# Design review: a minibinder for a streptococcal DUF2187 protein

The target was a DUF2187 domain-containing protein from Streptococcus.

Target sequence: MWDILITQLYVGRLTGIFEVKSDKRKERYTGQVTEISPSKITIKTADKYQLLQVADILGISLMEELTDE

Starting binder: SKEEIAIKFLEELIKLLSKIKSPSSSNTIFILDVFKRLFEKGEVDEEILSYIIYALEFLVEEYYEDFSEEIRELFEKLIKFLEN

This is the structural model for those sequences.
Amino acid sequence: MWDILITQLYVGRLTGIFEVKSDKRKERYTGQVTEISPSKITIKTADKYQLLQVADILGISLMEELTDE
Amino acid sequence: SKEEIAIKFLEELIKLLSKIKSPSSSNTIFILDVFKRLFEKGEVDEEILSYIIYALEFLVEEYYEDFSEEIRELFEKLIKFLEN
């Protein structure tokens, strides 16, 4: 379901905003995809690596972050 | 067909990369499998094809030192095939 978008974020080294369900709440993580598997992805946030279950992802957005010199 | 040839290239790459035990090969296999499935479903138009070529070039450059010469050569052959 998210395979193409995850690929695009990884290939472009782009930062994504991942909305993820956690119990009865929505959690939001921002980072770059560093490892990919069919069920899980690893993103690097500002200060740690975060493992996300693909099945728990509610939304993925591209974060505007690249700036030319 | 062009799609069948592209799928054959992708399958061979996945086979060769499966022999490498590394995050670079794992990430690459995931991405190549996504592209293979797009070709199998007939869902590759010109815009998606251009993206696939870009992504293949990215992978070769990003993991240049991780890939064997055989793997790099096969990537380049696939890229040239898709560009024509």

All structures and binding outcomes described here were computed by a model, and none was measured experimentally.

## The contact faces of binder helices 2 and 3

The first candidate changed the binder's asparagine 27 to threonine and tyrosine 51 to phenylalanine. Asn27, on helix 2, had hydrogen-bonded to target Tyr10 and the backbone of Thr34 and Ile36; Tyr51, on helix 3, had touched target Gln8. Predicted binding improved, and this became the reference. Thr27 lay against target Tyr10 and Ile36, hydrogen-bonding to the latter's backbone, while Phe51 spanned target Thr7, Gln8 and Val11. Binder Leu38 also reached target Ile4. Either change may have tightened the fit.

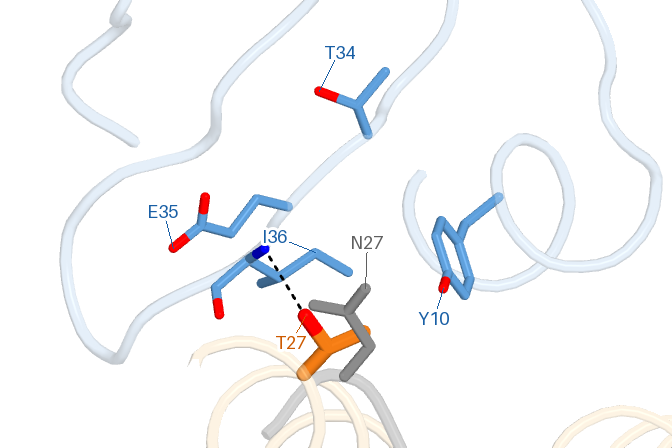
Asparagine 27 to threonine near target Tyr10 and Ile36, with the old side chain gray, the new orange and target residues blue. Dashes in these pictures mark polar contacts in a single prediction; a bond that most other predictions lack is treated as absent in the text.

The next candidate changed phenylalanine 30 to histidine, arginine 37 to lysine and phenylalanine 51 back to tyrosine. Phe30 had touched target Asp3, Ile6 and Ile36, and Arg37 had formed a salt bridge with that aspartate. The model judged binding far less likely. It could not place the binder reliably, leaving the cause unresolved.

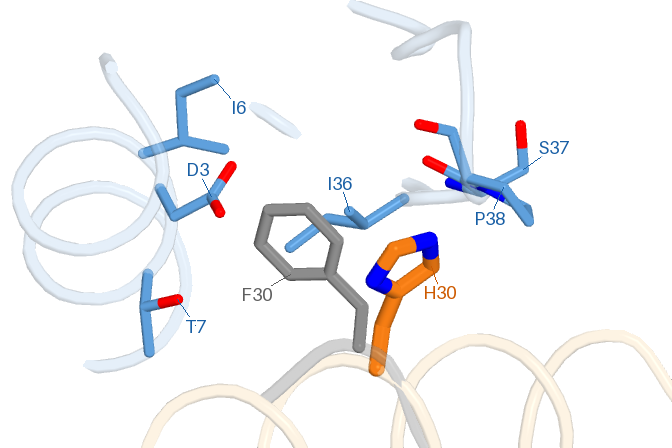
Phenylalanine 30 to histidine, near target Asp3, Ile6 and Ile36.

Leucine 38 to glycine altered the residue resting on target Ile4. Predicted binding was reduced. Gly38 made no lasting contact, and binder Phe30 lost target Ile6. Leucine's nonpolar bulk probably mattered, and glycine may also have loosened the helix.

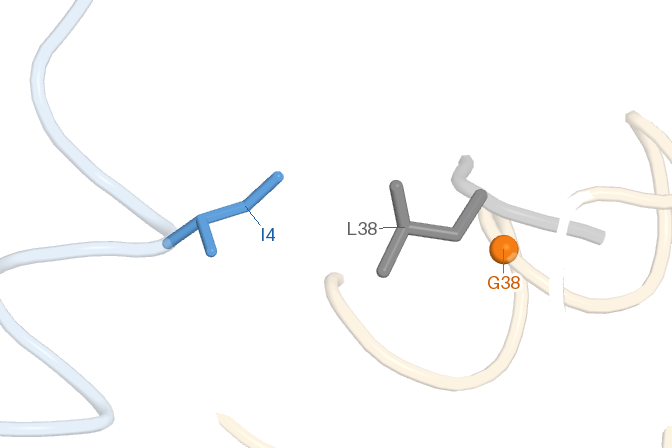
Leucine 38 to glycine, beside target Ile4.

Leucine 38 to methionine and phenylalanine 51 to glutamate replaced the side chains covering target Ile4, Thr7, Gln8 and Val11. This candidate was less likely to bind, by the model. Met38 did not hold Ile4, and Glu51 only grazed Gln8, suggesting that lost packing along the target helix was responsible.

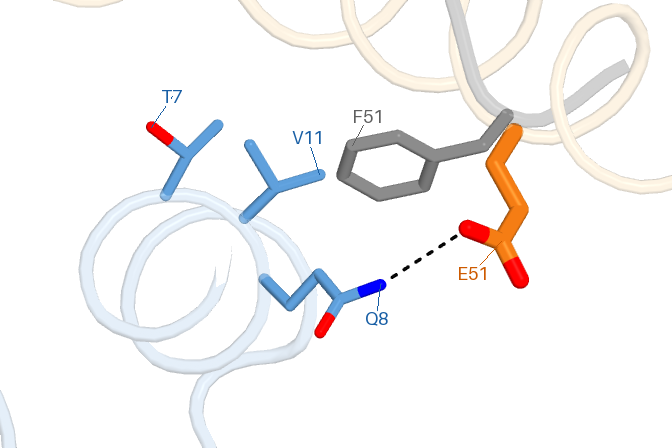
Phenylalanine 51 to glutamate, facing target Thr7, Gln8 and Val11.

Isoleucine 48 to methionine changed a helix 3 residue with no consistent target contact. Predicted binding improved, and Met48 was carried forward. It also stayed off the target, although binder Phe58 gained target Arg13 and binder Phe30 lost target Ile6. An adjustment within the binder was possible, but the contacts gave no clear explanation.

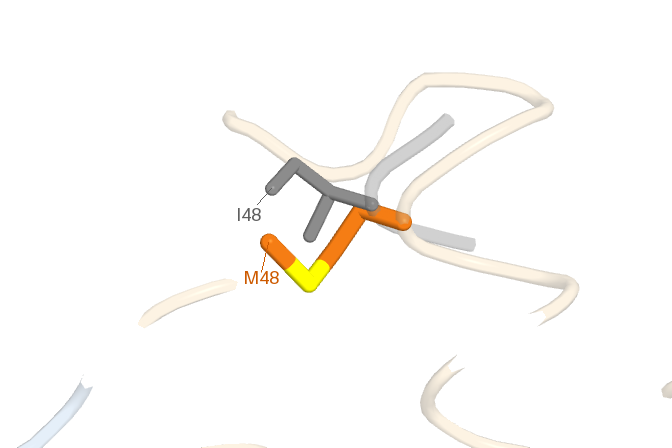
Isoleucine 48 to methionine, with no target residue close enough to draw.

Proline 23 to asparagine came with phenylalanine 51 to tyrosine and glutamate 62 to aspartate. On the target, Pro23 had touched Glu35, Phe51 had covered Thr7, Gln8 and Val11, and Glu62 had paired with Arg13. Predicted binding fell sharply. Asn23 hydrogen-bonded to Glu35 and Asp62 kept the salt bridge, but Tyr51 retained only Gln8. Its hydroxyl may have suited this patch poorly, though that change was not isolated.

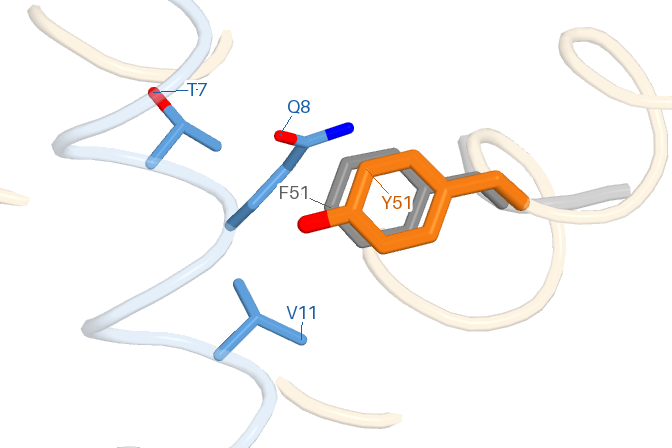
Phenylalanine 51 to tyrosine, facing target Thr7, Gln8 and Val11.

## Around target Asp3, Tyr10 and Ile36

Another candidate combined leucine 17 to threonine, phenylalanine 30 to tyrosine and tyrosine 63 to asparagine. Leu17, on helix 1, had made no steady contact; Phe30 had touched target Asp3 and Ile36; Tyr63 had hydrogen-bonded to target Tyr10. The model favored the combination, making it the reference. Tyr30 added target Ser37, while neither Thr17 nor Asn63 engaged the target. Tyrosine may have suited this partly polar patch, but no single change could be credited.

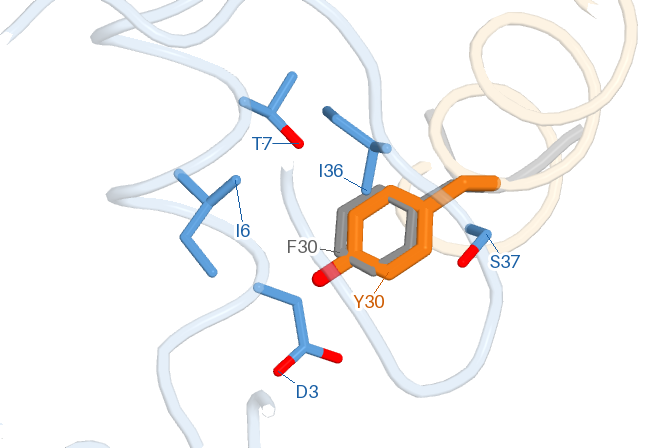
Phenylalanine 30 to tyrosine, near target Asp3, Ile36 and Ser37.

Threonine 27 to asparagine and tyrosine 30 to phenylalanine restored the starting residues beside target Ile36, while valine 34 to threonine altered a contact with target Asp3. Predicted binding declined. Phe30 and Thr34 added target Ile6 and Ile4 respectively, but Asn27 lost the packing and backbone-to-backbone hydrogen bond with Ile36. That loss plausibly outweighed the additions.

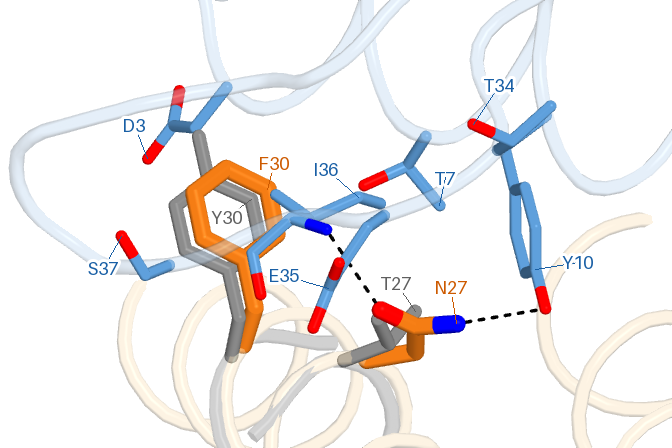
Tyrosine 30 to phenylalanine and threonine 27 to asparagine, near target Asp3, Tyr10 and Ile36.

## The target helix and neighboring Arg13

Glutamate 62 to threonine replaced the salt-bridge partner of target Arg13. Predicted binding was essentially unchanged, and the reference stayed. Thr62 made no persistent contact, suggesting that the bridge contributed little, as is common for charge pairs exposed to water.

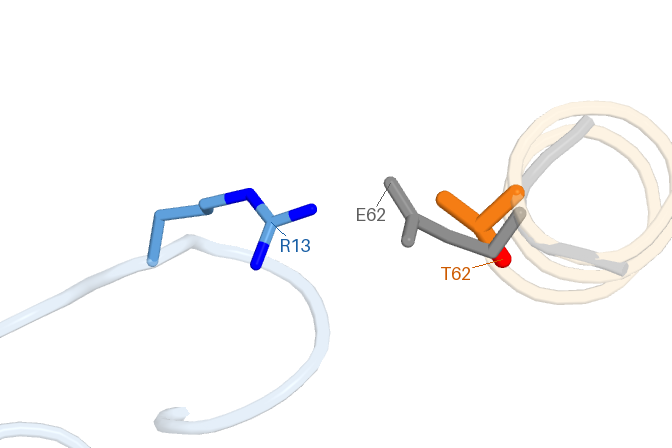
Glutamate 62 to threonine, beside target Arg13.

Threonine 27 to aspartate, isoleucine 31 to threonine and phenylalanine 51 to lysine came together. Ile31 had rested on target Thr7 and Tyr10, sharing the former with Phe51 and the latter with Thr27. Modelled binding was greatly reduced, and no dependable arrangement emerged. Putting charged or polar groups into closely packed positions probably carried a heavy cost in shedding water.

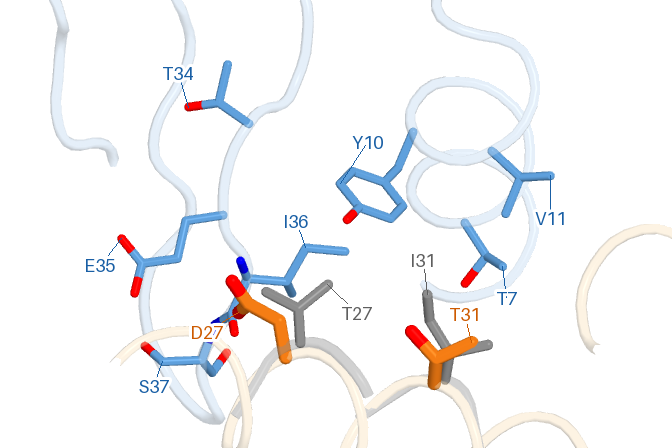
Threonine 27 to aspartate and isoleucine 31 to threonine, overlaid on the reference pose near target Thr7, Tyr10 and Ile36.

Valine 34 to arginine accompanied phenylalanine 58 to leucine. Val34 had touched target Asp3, and Phe58 had stretched across target Tyr10, Val11 and Arg13. By the model, this candidate was much less likely to bind. Arg34 formed a salt bridge with Asp3, but Leu58 reached only Val11. The new bridge may have failed to offset the missing ring, or arginine may itself have fitted badly.

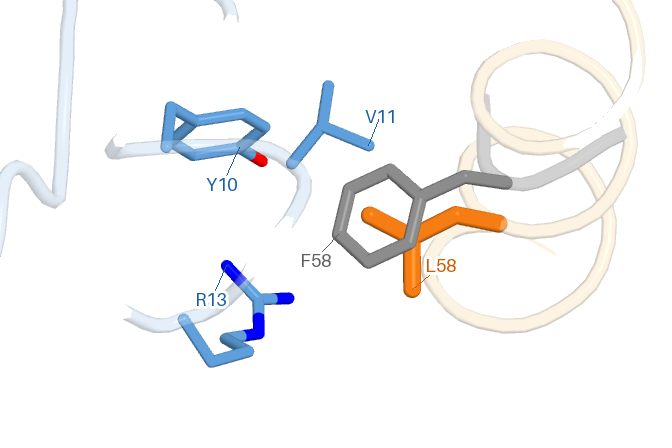
Phenylalanine 58 to leucine, facing target Tyr10, Val11 and Arg13.

Serine 26 to threonine was combined with phenylalanine 51 to glycine and phenylalanine 58 to methionine. Ser26 had hydrogen-bonded to the backbone of target Ile36, and both rings had touched target Val11. Predicted binding dropped steeply. Thr26 touched target Ser37 instead, Gly51 lost contact, and Met58 kept target Tyr10 and Val11 but not Arg13. Binder Thr27 also lost its backbone-to-backbone bond, so the damage was probably spread across both helices.

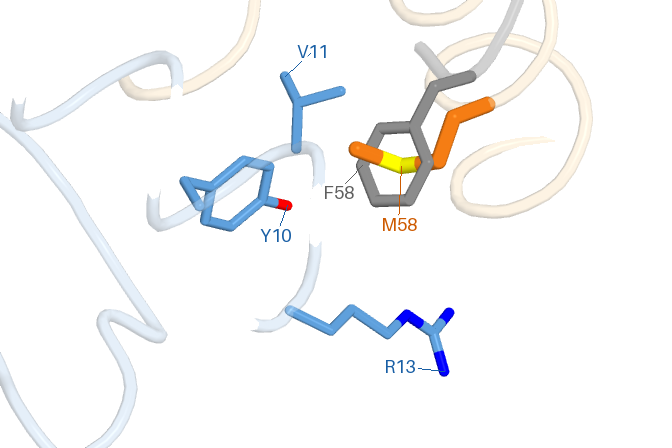
Phenylalanine 58 to methionine, facing target Tyr10, Val11 and Arg13.

## Binder helix 1 and the interface rim

Glutamate 12 to aspartate shortened a helix 1 side chain that had not engaged the target. The model saw little difference, and the change was not kept. Asp12 likewise stayed clear, presumably leaving the interface undisturbed.

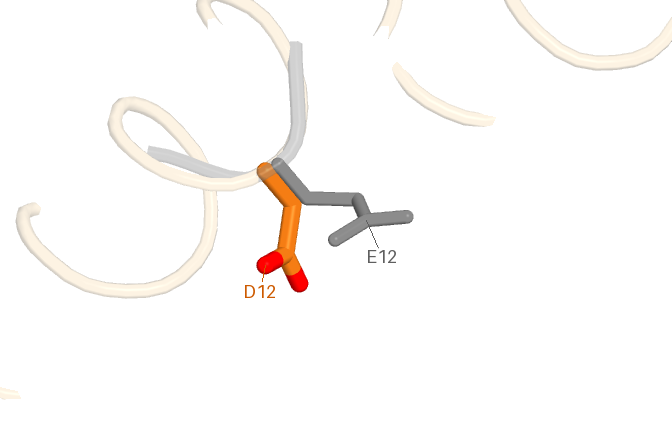
Glutamate 12 to aspartate, with no target residue near enough to show.

Serine 26 to asparagine was paired with tyrosine 64 to lysine. Of the old residues, only Ser26 had held the target, through the Ile36 backbone. Predicted binding stayed about level, so the reference stood. Asn26 merely brushed Ile36 and Lys64 made no steady contact, suggesting that serine's hydrogen bond was dispensable.

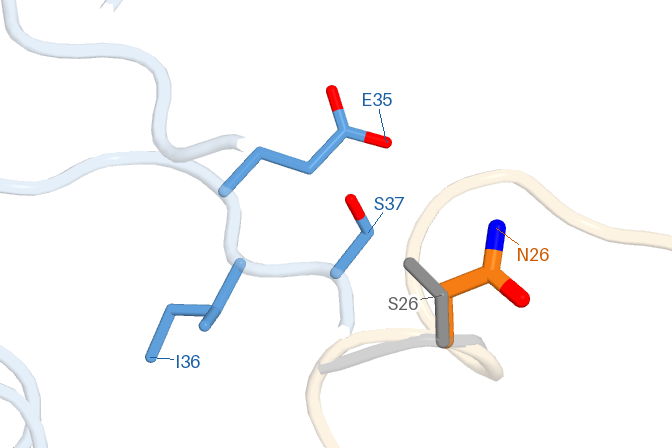
Serine 26 to asparagine, near target Glu35, Ile36 and Ser37.

## Binder helix 3 around target Val11

Leucine 38 to isoleucine and alanine 55 to arginine altered contacts with target Ile4 and Val11 respectively. Binding became far less likely in the model, which found no trustworthy placement. Arginine may have been too large for the space alanine occupied, although isoleucine could also have contributed.

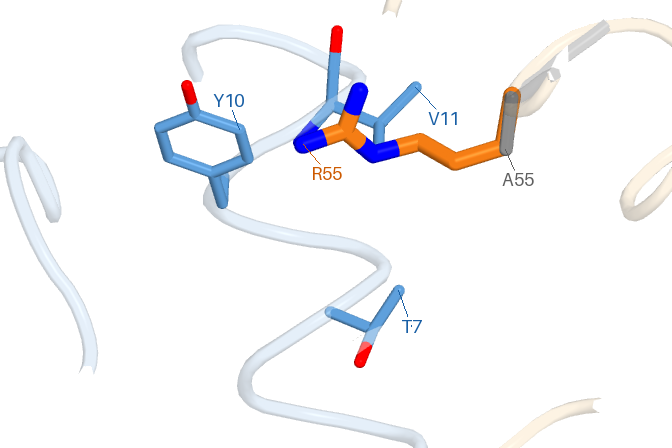
Alanine 55 to arginine, overlaid on the reference pose near target Thr7, Tyr10 and Val11.

Phenylalanine 51 to isoleucine changed only the residue spanning target Thr7, Gln8 and Val11. Predicted binding was reduced. Ile51 touched just Gln8, implying that nonpolar character was insufficient without the ring's reach and flat shape.

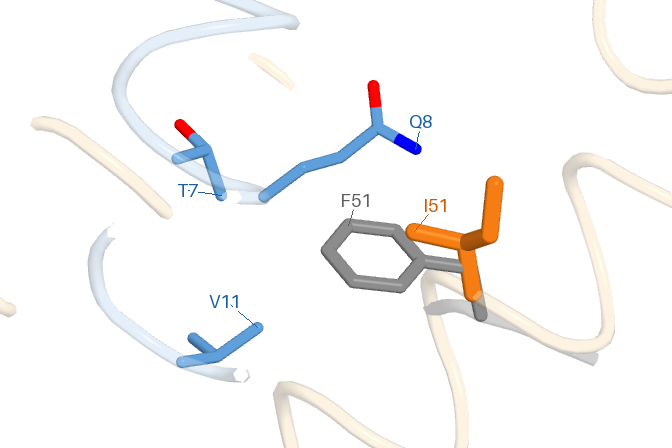
Phenylalanine 51 to isoleucine, facing target Thr7, Gln8 and Val11.

Glutamate 62 to lysine reversed the charge paired with target Arg13. Computed binding hardly moved, and the reference kept glutamate. Lys62 lay against target Tyr10 with its positive charge near Arg13, further evidence that charge here probably mattered little.

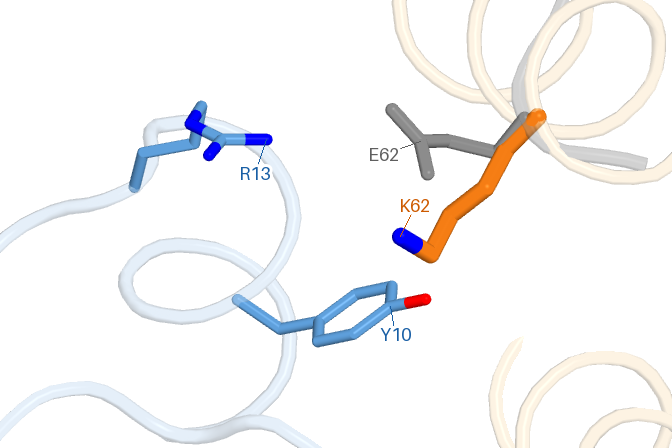
Glutamate 62 to lysine, beside target Tyr10 and Arg13.

Phenylalanine 51 to methionine, phenylalanine 58 to tryptophan and glutamate 62 to glutamine changed both rings touching target Val11 and the partner of target Arg13. A large reduction in predicted binding followed. Met51 only skimmed target Gln8, Trp58 kept only target Tyr10, and Gln62 made no lasting contact. Given the tolerance at position 62, lost packing around Val11 was the likelier cause.

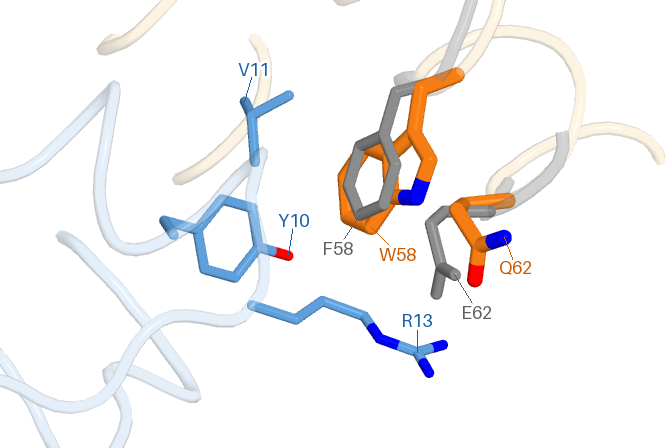
Phenylalanine 58 to tryptophan and glutamate 62 to glutamine, near target Tyr10, Val11 and Arg13.

## The whole interface

The best design carried Thr17, Thr27, Tyr30, Met48, Phe51 and Asn63. Its predicted binding was greatly improved over the start, and its interface was modelled with confidence.

Final binder: SKEEIAIKFLEELIKLTSKIKSPSSSTTIYILDVFKRLFEKGEVDEEMLSFIIYALEFLVEENYEDFSEEIRELFEKLIKFLEN

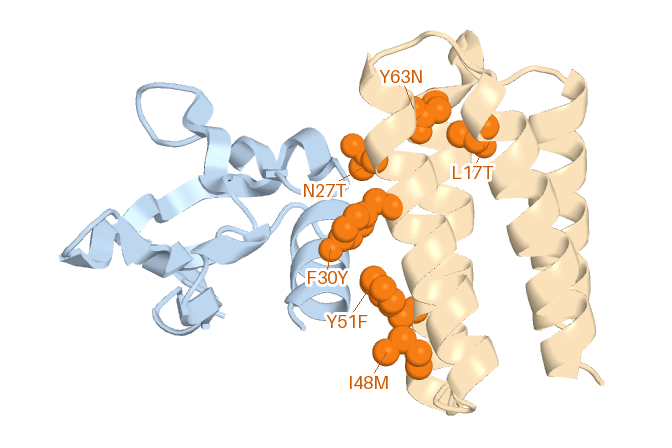
The final complex, with the target pale blue, the binder pale orange and side chains differing from the start as orange spheres.

The predictions favored close packing along the target helix. On binder helix 3, that meant phenylalanine at 51 and 58, joining Tyr54 and the small Ala55 around target Val11. Every candidate replacing either ring fared worse, although position 58 was never changed alone. On helix 2, they favored threonine at 27 against target Tyr10 and Ile36, an aromatic residue such as tyrosine at 30, and leucine at 38 against target Ile4. The binder's nonpolar Ile31, Val34 and Phe35 completed that surface, and Met48 appeared to help indirectly.

Positions 12, 26, 62 and 64 tolerated some variation, and the salt bridge to target Arg13 seemed optional. The predictions argued against glycine at 38 and, mostly from combined changes, against charged residues at 27, 51 or 55 and against trading aromatic packing for extra polar contacts.